Side-chain changes in a minibinder against a cyanobacterial shikimate kinase

The binder covered a mostly helical surface of shikimate kinase from Cyanobacteriota. Aliphatic side chains from the helices and neighboring strands lay beside a loop tryptophan, with polar and charged residues along the border. The complex structures were predictions, and every effect on binding was inferred from their computed scores rather than measured.

Target sequence: MAPADDAPPRPSHRDLARRLDGLNIYLVGMMGAGKSAVGRPLAEALGYRFIDADTALGEVAGRPIAEIFASDGEDGFRTLETAVLNGIASWHSLVVATGGGAVIRPENWGHMRQGLVVWLDAPADELVRRLAADPTPRPLLDAPDPAARLEALLHERRPLYAQADLTVAQQGGTPAAVALQVLEALPSVLRDPTPPPADPVRLQDADGQARRSLN

Starting binder, 92 residues: GLSEKEIIHKYASELSKELIREFLSEEKPKDEDIKKKQEEYFEKFKEFYKEEYGDDDDPENKEKFEKAKKEALIYPDVIGKLFKLFKKMINQ

Structure prediction before any mutation:
Amino acid sequence: MAPADDAPPRPSHRDLARRLDGLNIYLVGMMGAGKSAVGRPLAEALGYRFIDADTALGEVAGRPIAEIFASDGEDGFRTLETAVLNGIASWHSLVVATGGGAVIRPENWGHMRQGLVVWLDAPADELVRRLAADPTPRPLLDAPDPAARLEALLHERRPLYAQADLTVAQQGGTPAAVALQVLEALPSVLRDPTPPPADPVRLQDADGQARRSLN
Amino acid sequence: GLSEKEIIHKYASELSKELIREFLSEEKPKDEDIKKKQEEYFEKFKEFYKEEYGDDDDPENKEKFEKAKKEALIYPDVIGKLFKLFKKMINQ
């Protein structure tokens, strides 16, 4: 019998899930950052469900995302993305992989900050390597030099991703290993669920620290 | 501050969250209940828009209202479809 697998629902991860109390977790980051690959084992460890917002958007629209960009433009896509995130935010106990541009519209932050926002940060050269091996059409990289376009998008979006409640700088390893990094970092942004005292613990800042109480 | 589009979006978003919370409080809402709530959503949006931006008896205001209506109706439609998707995701 092989050694017991490192079972996703460890006792400490179950305690973390209880402290989250249904708070959604939104994974943000550039295309190629591994949001879905990390999000699935993360959800499993927490007893959460996993959803990819772009997949849900395509299902709702009944059309591939590339077709939405071609017919409705980026603004049309972003409008659907916002409506989908609005609907997702009404559910609880989800790990949500978001599109790379979900951080652009302020309305989307209004939905995502009802949960916790986690930036999966990966080096640009790693993103380029991962996307070169991925045949998925990416309308925003439809350019003569996709690697240079990716780097330009990352530069533009990095200040937006940095608004996340947590940043996880990927240090290599499997998607499951990155999910463990997220789990280990989550306690730093959670507060105890007990009622606050007469002088409640203040938020670290208005928008920069997630202390989300769903109760 | 917020543009007209951002204000309409914010209102539509908040009203649609009320819709979804009512569905989450019921065990099994029927499709006709969903449609009825979407119609109630639309009537509340019409009243909000009229109060904020005036009647649409001016031809230019009518065209603006129809554009705002089209964008606002995306939300209840998306929410209805997401509700069905999530019900499948939770295993039947």
């Amino acid at each position: 019998m092989a050694p017991a697998d490192d079972a996703p629902p460890r006792p400490s991860h179950r305690d973390l899930a209880r402290r989250l109390d249904g708070l959604n977790i939104y994974l943000v980051g550039m295309m190629g950052a591994g949001k879905s690959a990390v999000g699935r084992p993360l959800a499993e460890a927490l007893g959460y469900r996993f959803i990819d917002a772009d997949t849900a958007l395509g299902e709702v629209a009944g059309r591939p995302i590339a077709e939405i960009f071609a017919s409705d433009g980026e603004d049309g896509f972003r409008t659907l993305e916002t409506a989908v995130l609005n609907g997702i935010a009404s559910w609880h106990s989800l790990v949500v992989a978001t599109g790379g541009g979900a951080v652009i519209r302020p309305e989307n932050w209004g939905h995502m900050r009802q949960g916790l926002v986690v930036w999966l940060d990966a080096p640009a050269d790693e993103l380029v390597r991962r996307l070169a091996a991925d045949p998925t059409p990416r309308p925003l990289l439809d350019a003569p030099d996709p690697a240079a376009r990716l780097e330009a998008l990352l530069h533009e979006r990095r200040p937006l991703y940095a608004q996340a409640d947590l940043t996880v700088a990927q240090q290599g390893g499997t998607p499951a290993a990155v999910a463990l990094q997220v789990l280990e970092a989550l306690p730093s942004v959670l507060r105890d669920p007990t009622p606050p005292p007469a002088d409640p613990v203040r938020l670290q800042d208005a928008d920069g620290q997630a202390r989300r109480s769903l109760n | 501050g917020l543009s007209e589009k951002e204000i309409i979006h914010k209102y539509a978003s908040e009203l649609s969250k009320e819709l979804i919370r009512e569905f989450l409080s019921e065990e099994k809402p029927k499709d006709e209940d969903i449609k009825k709530k979407q119609e109630e959503y639309f009537e509340k949006f019409k009243e909000f828009y009229k109060e904020e931006y005036g009647d649409d008896d001016d031809p230019e205001n009518k065209e603006k209202f129809e554009k705002a209506k089209k964008e606002a109706l995306i939300y209840p439609d998306v929410i209805g479809k997401l509700f069905k998707l999530f019900k499948k995701m939770i295993n039947q």

In the starting model, the binder's third helix laid Val78, Leu82, Leu85 and Phe86 across the nonpolar area. Its first helix made hydrogen bonds from Ser13 and Ser16 to target Asn86, and a salt bridge from Lys5 to target Asp75. Each step changed binder residues in the best design so far, called the template, and was compared with it.

Step 1. With phenylalanine in place of Tyr75 and tyrosine in place of Phe83, the design ranked better. Tyr75 had packed against target Ala83 and Asn86, whereas Phe75 lay against Thr82 and Ala83, whose methyl groups may suit a ring without a hydroxyl. Position 83 kept its contact with target Trp91. The separate contributions were unknown, and both changes entered the template.

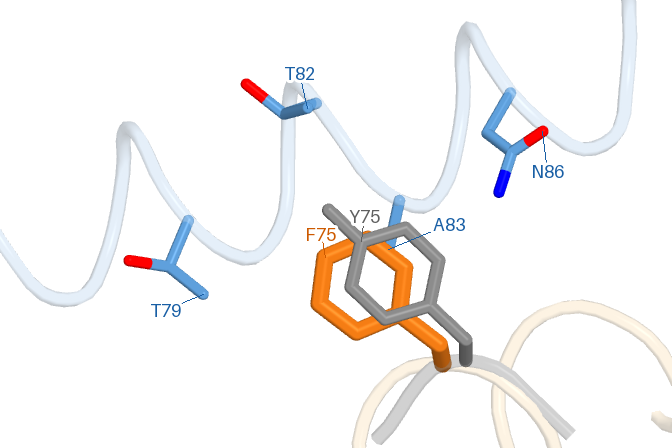
Phenylalanine in place of binder Tyr75 near target Thr82, Ala83 and Asn86, with the old side chain gray, the new one orange and target residues blue. Dashes in these pictures mark polar contacts in a single prediction; the discussion ignores those that don't recur across predictions.

Step 2. Phenylalanine in place of Ile74 and asparagine in place of Phe86 were computed to be strongly unfavorable. No reliable binding mode emerged. Ile74 had rested on target Thr79, and Phe86 on target Ile51, Ile88 and Trp91. A small polar amide probably could not replace the ring in that hydrophobic cluster, although the extra bulk at 74 may also have mattered.

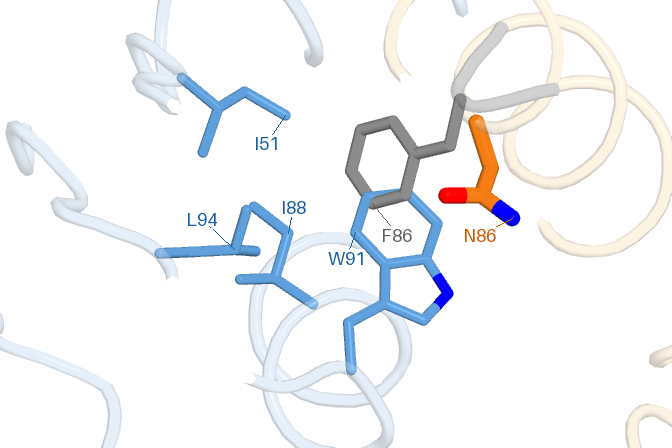
Asparagine in place of binder Phe86, beside target Ile51, Ile88, Trp91 and Leu94.

Step 3. Isoleucine in place of Leu82, with lysine in place of Phe86, ranked far worse. The binder's placement became uncertain. Leu82 had fitted against target Val60, Val84 and Gly87. Isoleucine branches closer to the backbone and may have fitted differently, while lysine would have brought a charge into nonpolar surroundings.

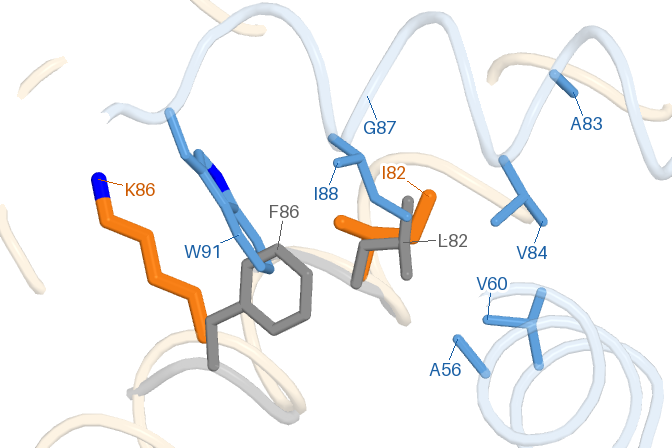
Isoleucine and lysine in place of binder Leu82 and Phe86, near target Val60, Val84, Ile88 and Trp91.

Step 4. Tyrosine in place of both Leu82 and Phe86 was far inferior by the score. The complex could not be modelled with confidence. A ring at 82 may have crowded the surface around target Gly87, and a hydroxyl at 86 may have lacked a partner near target Ile51 and Ile88.

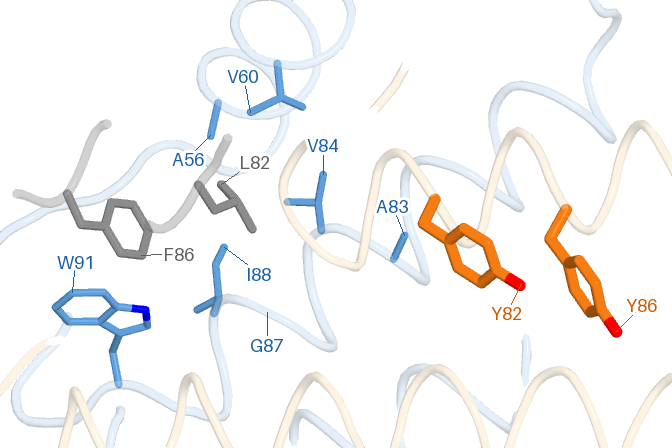
Tyrosines in place of binder Leu82 and Phe86, overlaid on the template pose near target Val60, Gly87, Ile88 and Trp91.

Step 5. With threonine in place of Lys17 and asparagine in place of Leu82, predicted affinity decreased sharply. No dependable pose was found. Lys17 had only grazed target Asn86 and His111, so the likelier cause was at 82, where asparagine resembles leucine in shape but offers polar atoms to the target's valines.

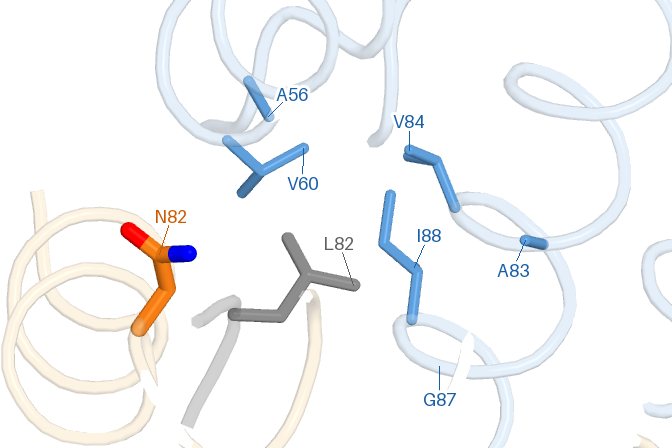
Asparagine in place of binder Leu82, overlaid on the template pose near target Val60, Val84 and Gly87.

Step 6. Asparagine in place of Lys5 and tyrosine in place of Ile90 ranked worse. The salt bridge to target Asp75 disappeared, and Asn5 merely brushed target Glu107. Tyr90 retained the contact with target Trp91, added packing on Arg49 and Leu94, and hydrogen-bonded to the His92 backbone. However, the binder shifted and its Met89 left target Ile51. The new contacts apparently did not offset these losses.

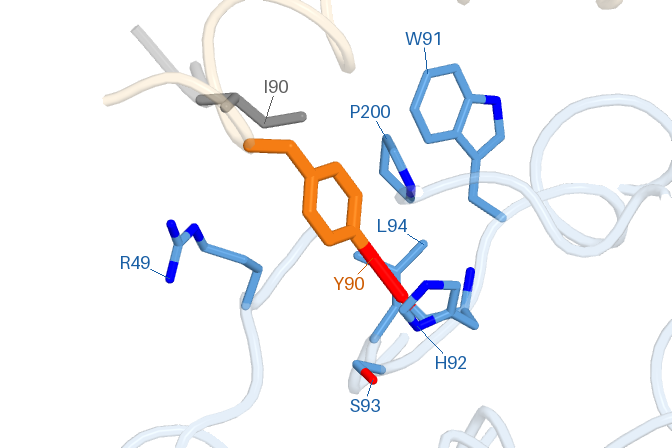
Tyrosine in place of binder Ile90, with target Arg49, Trp91, His92 and Leu94.

Step 7. Leucine in place of Ile20, aspartate in place of Glu27 and isoleucine in place of Glu71 increased predicted affinity. Ile20 had packed on target Ser90, while Leu20 reached Trp91, a plausibly better hydrophobic partner. Position 27, in a loop, had no consistent target contact before or after, and Ile71 gained only a faint one with target Thr79. Elsewhere, binder His9 gained packing on target Thr82 and a hydrogen bond to His111, while binder Met89 lost target Ile51. No change could be credited alone, and all three were carried forward.

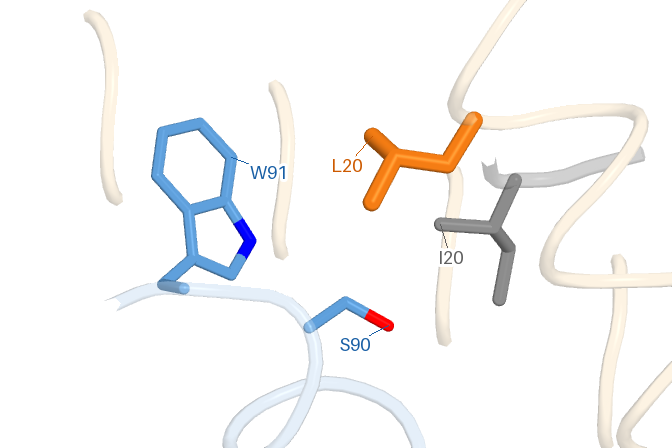
Leucine in place of binder Ile20, next to target Ser90 and Trp91.

Step 8. Phenylalanine in place of Leu20, with arginine in place of Ile90, was inferior by the score. Phe20 lost the packing on target Trp91, although Arg90 lay against that ring more fully than Ile90 had. Binder Ser13 and Lys17 gained hydrogen bonds to target His111 and Gln114, respectively, as binder His9 lost its own. The result suggested that an aliphatic residue suited position 20 better, but did not isolate that effect.

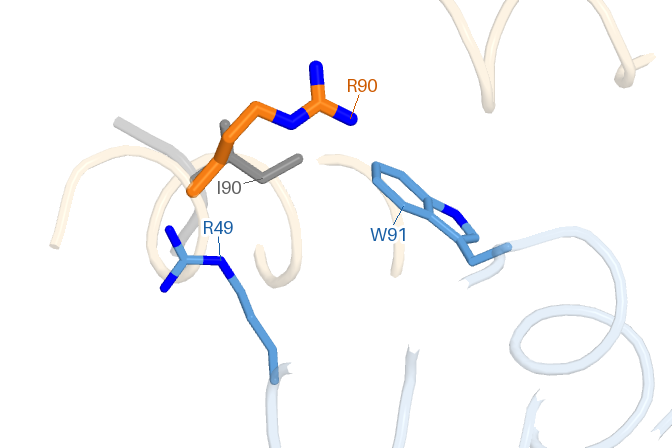
Arginine in place of binder Ile90, beside target Arg49 and Trp91.

Step 9. Histidine in place of Lys17, phenylalanine in place of Leu24 and leucine in place of Lys81 ranked far worse. The model settled on no convincing arrangement. Lys17 and Leu24 had been marginal contacts, but Lys81 had both packed on target Val60 and hydrogen-bonded to its backbone. Leucine's side chain cannot donate that bond, which may explain part of the decline.

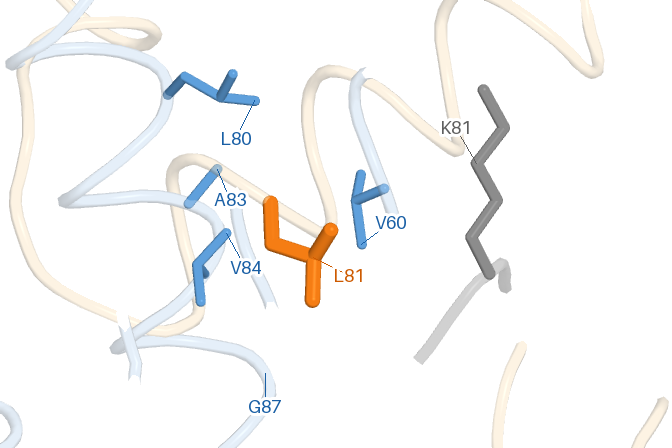
Leucine in place of binder Lys81, overlaid on the template pose near target Val60 and Val84.

Step 10. Predicted affinity fell steeply with leucine in place of Arg21 and histidine in place of Phe75. The docking became unreliable. Arg21 had made no lasting target contact, whereas Phe75 had covered target Thr82, Ala83 and Asn86 in this template. The smaller, more polar imidazole was probably a poor substitute there.

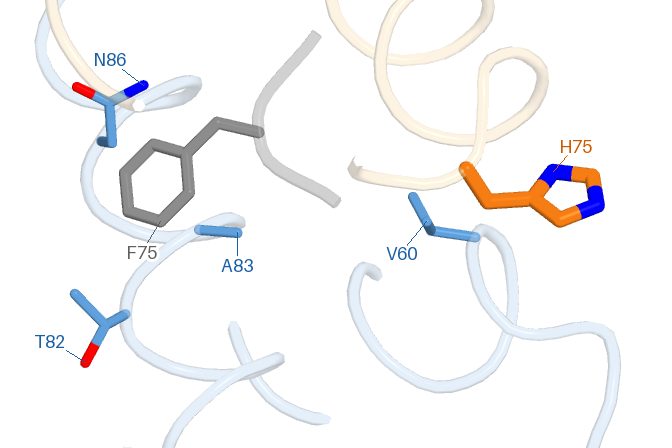
Histidine in place of binder Phe75, overlaid on the template pose near target Thr82, Ala83 and Asn86.

Step 11. Aspartate in place of Glu6, serine in place of Phe86 and histidine in place of Met89 were computed to be highly unfavorable. Ser86 kept target Trp91 but lost Ile51, Ile88 and Leu94. His89 gave up the packing and backbone hydrogen bond that Met89 had made with target Arg49, and Asp6 lost an already tenuous contact. The binder moved, its Leu82 meeting target Trp91 as its Tyr83 withdrew, consistent with the loss of an anchor at 86.

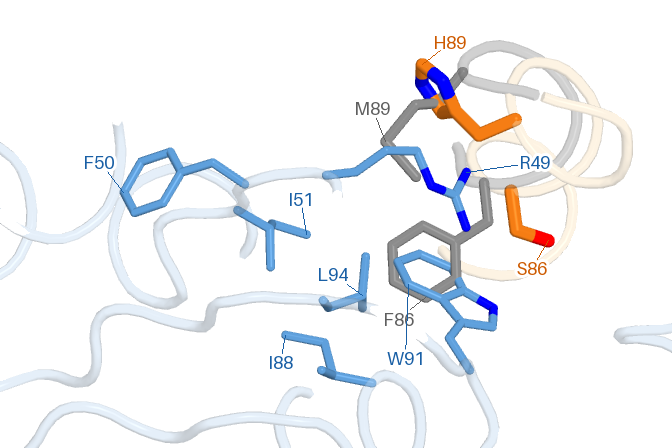
Serine and histidine in place of binder Phe86 and Met89, near target Arg49, Ile51, Ile88 and Trp91.

Step 12. Tyrosine in place of Glu6, serine in place of Ile79 and asparagine in place of Phe86 ranked much worse. Tyr6 gained packing on target Glu107, and position 79 remained a slight contact. Asn86 of the binder retained only target Trp91, and the pose shifted, separating binder Met89 from target Arg49. Touching the tryptophan alone seemed insufficient without coverage of the adjacent isoleucines.

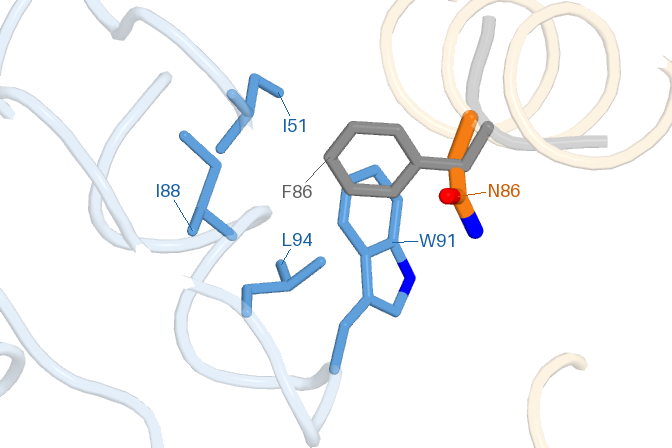
Asparagine in place of binder Phe86, shown with target Ile51, Ile88, Trp91 and Leu94.

Step 13. Serine in place of Leu24 and asparagine in place of Leu82 greatly decreased predicted affinity. No trustworthy complex resulted. Leu24 had only skimmed target Trp91 and Arg212. As in step 5, which had a different accompanying change, the probable cause was a polar group facing target Val60 and Val84.

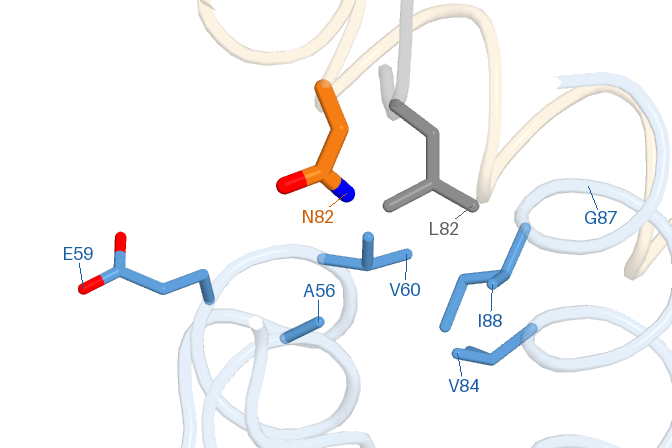
Asparagine in place of binder Leu82, overlaid on the template pose near target Ala56, Val60, Val84 and Ile88.

Step 14. Arginine in place of His9, leucine in place of Phe75 and glutamate in place of Leu82 were markedly inferior by the score. The binder's position was left unresolved. Burying a carboxylate against the target's valines would be costly, but the variant also removed the ring over target Ala83 and the histidine bonded to target His111, so the cause could not be assigned.

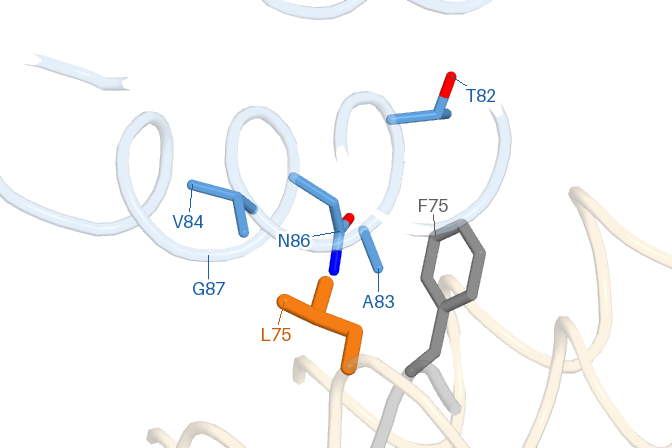
Leucine in place of binder Phe75, overlaid on the template pose near target Thr82, Ala83 and Asn86.

Step 15. Lysine in place of Ser16, with phenylalanine in place of Leu82, ranked far below the template. No pose was predicted with assurance. Ser16 had hydrogen-bonded to target Asn86, in a space perhaps too tight for lysine. Phe82 preserved hydrophobicity but, like tyrosine earlier, may have been too bulky near target Gly87.

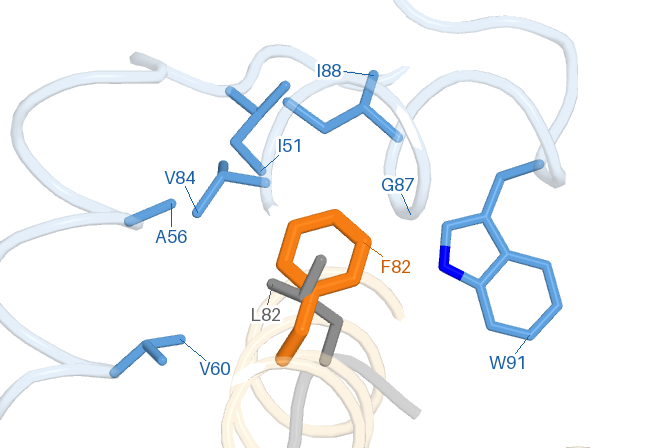
Phenylalanine in place of binder Leu82, near target Val60, Val84 and Gly87.

Step 16. Threonine in place of His9 and isoleucine in place of Phe23 were computed to be favorable. His9 had packed on target Thr82 and Glu107 and hydrogen-bonded to His111, yet Thr9 made no persistent target contact, and neither did either residue at 23. The contacts did not explain the gain. Both changes were kept.

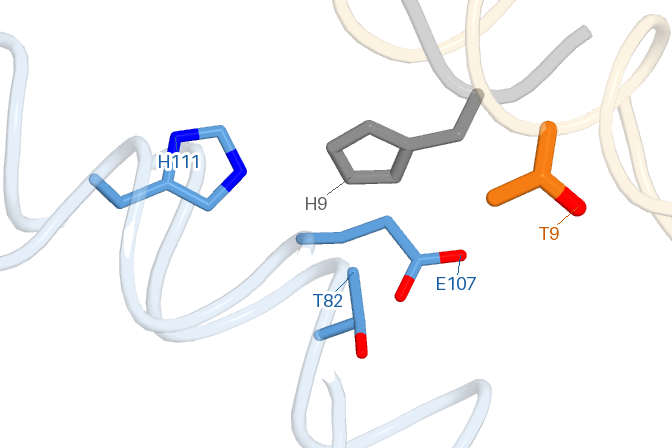
Threonine in place of binder His9, with target Thr82, Glu107 and His111.

The design from step 16 was the best overall. It ranked far better than the start and had a confidently predicted interface, combining Thr9, Leu20, Ile23, Asp27, Ile71, Phe75 and Tyr83.

Final binder: GLSEKEIITKYASELSKELLREILSEDKPKDEDIKKKQEEYFEKFKEFYKEEYGDDDDPENKEKFEKAKKIALIFPDVIGKLYKLFKKMINQ

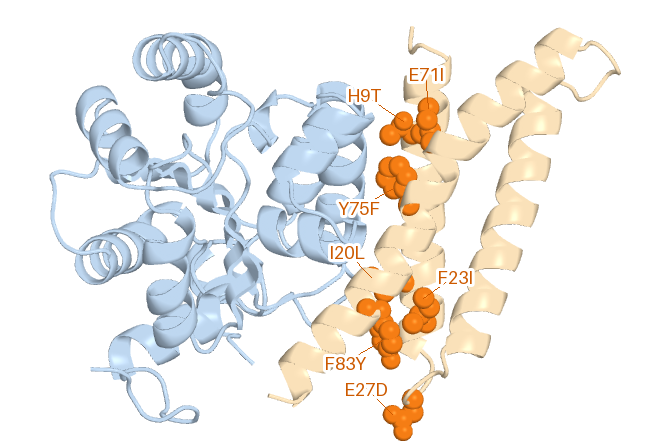
The final complex, with the target pale blue, the binder pale orange and side chains that differ from the start as orange spheres.

The predictions favored a hydrophobic third helix built around binder Leu82, against target Val60, Val84 and Gly87, and binder Phe86, against target Ile51, Ile88 and Trp91. Every variant replacing either ranked far worse, although each carried more than one change. Binder Val78 and Leu85 extended this face, Phe75 covered target Thr82 and Ala83, and Leu20 and Tyr83 packed on target Trp91.

At the border, the favored designs kept small hydrogen-bonding serines at 13 and 16 for target Asn86, Lys5 for target Asp75, Lys81 for the target Val60 backbone, and Met89 at target Arg49. On this computed evidence, a binder should preserve that close nonpolar fit and avoid polar, charged or reshaped side chains at 82 and 86, loss of the benzene ring at 75, and added edge contacts that displace the pose.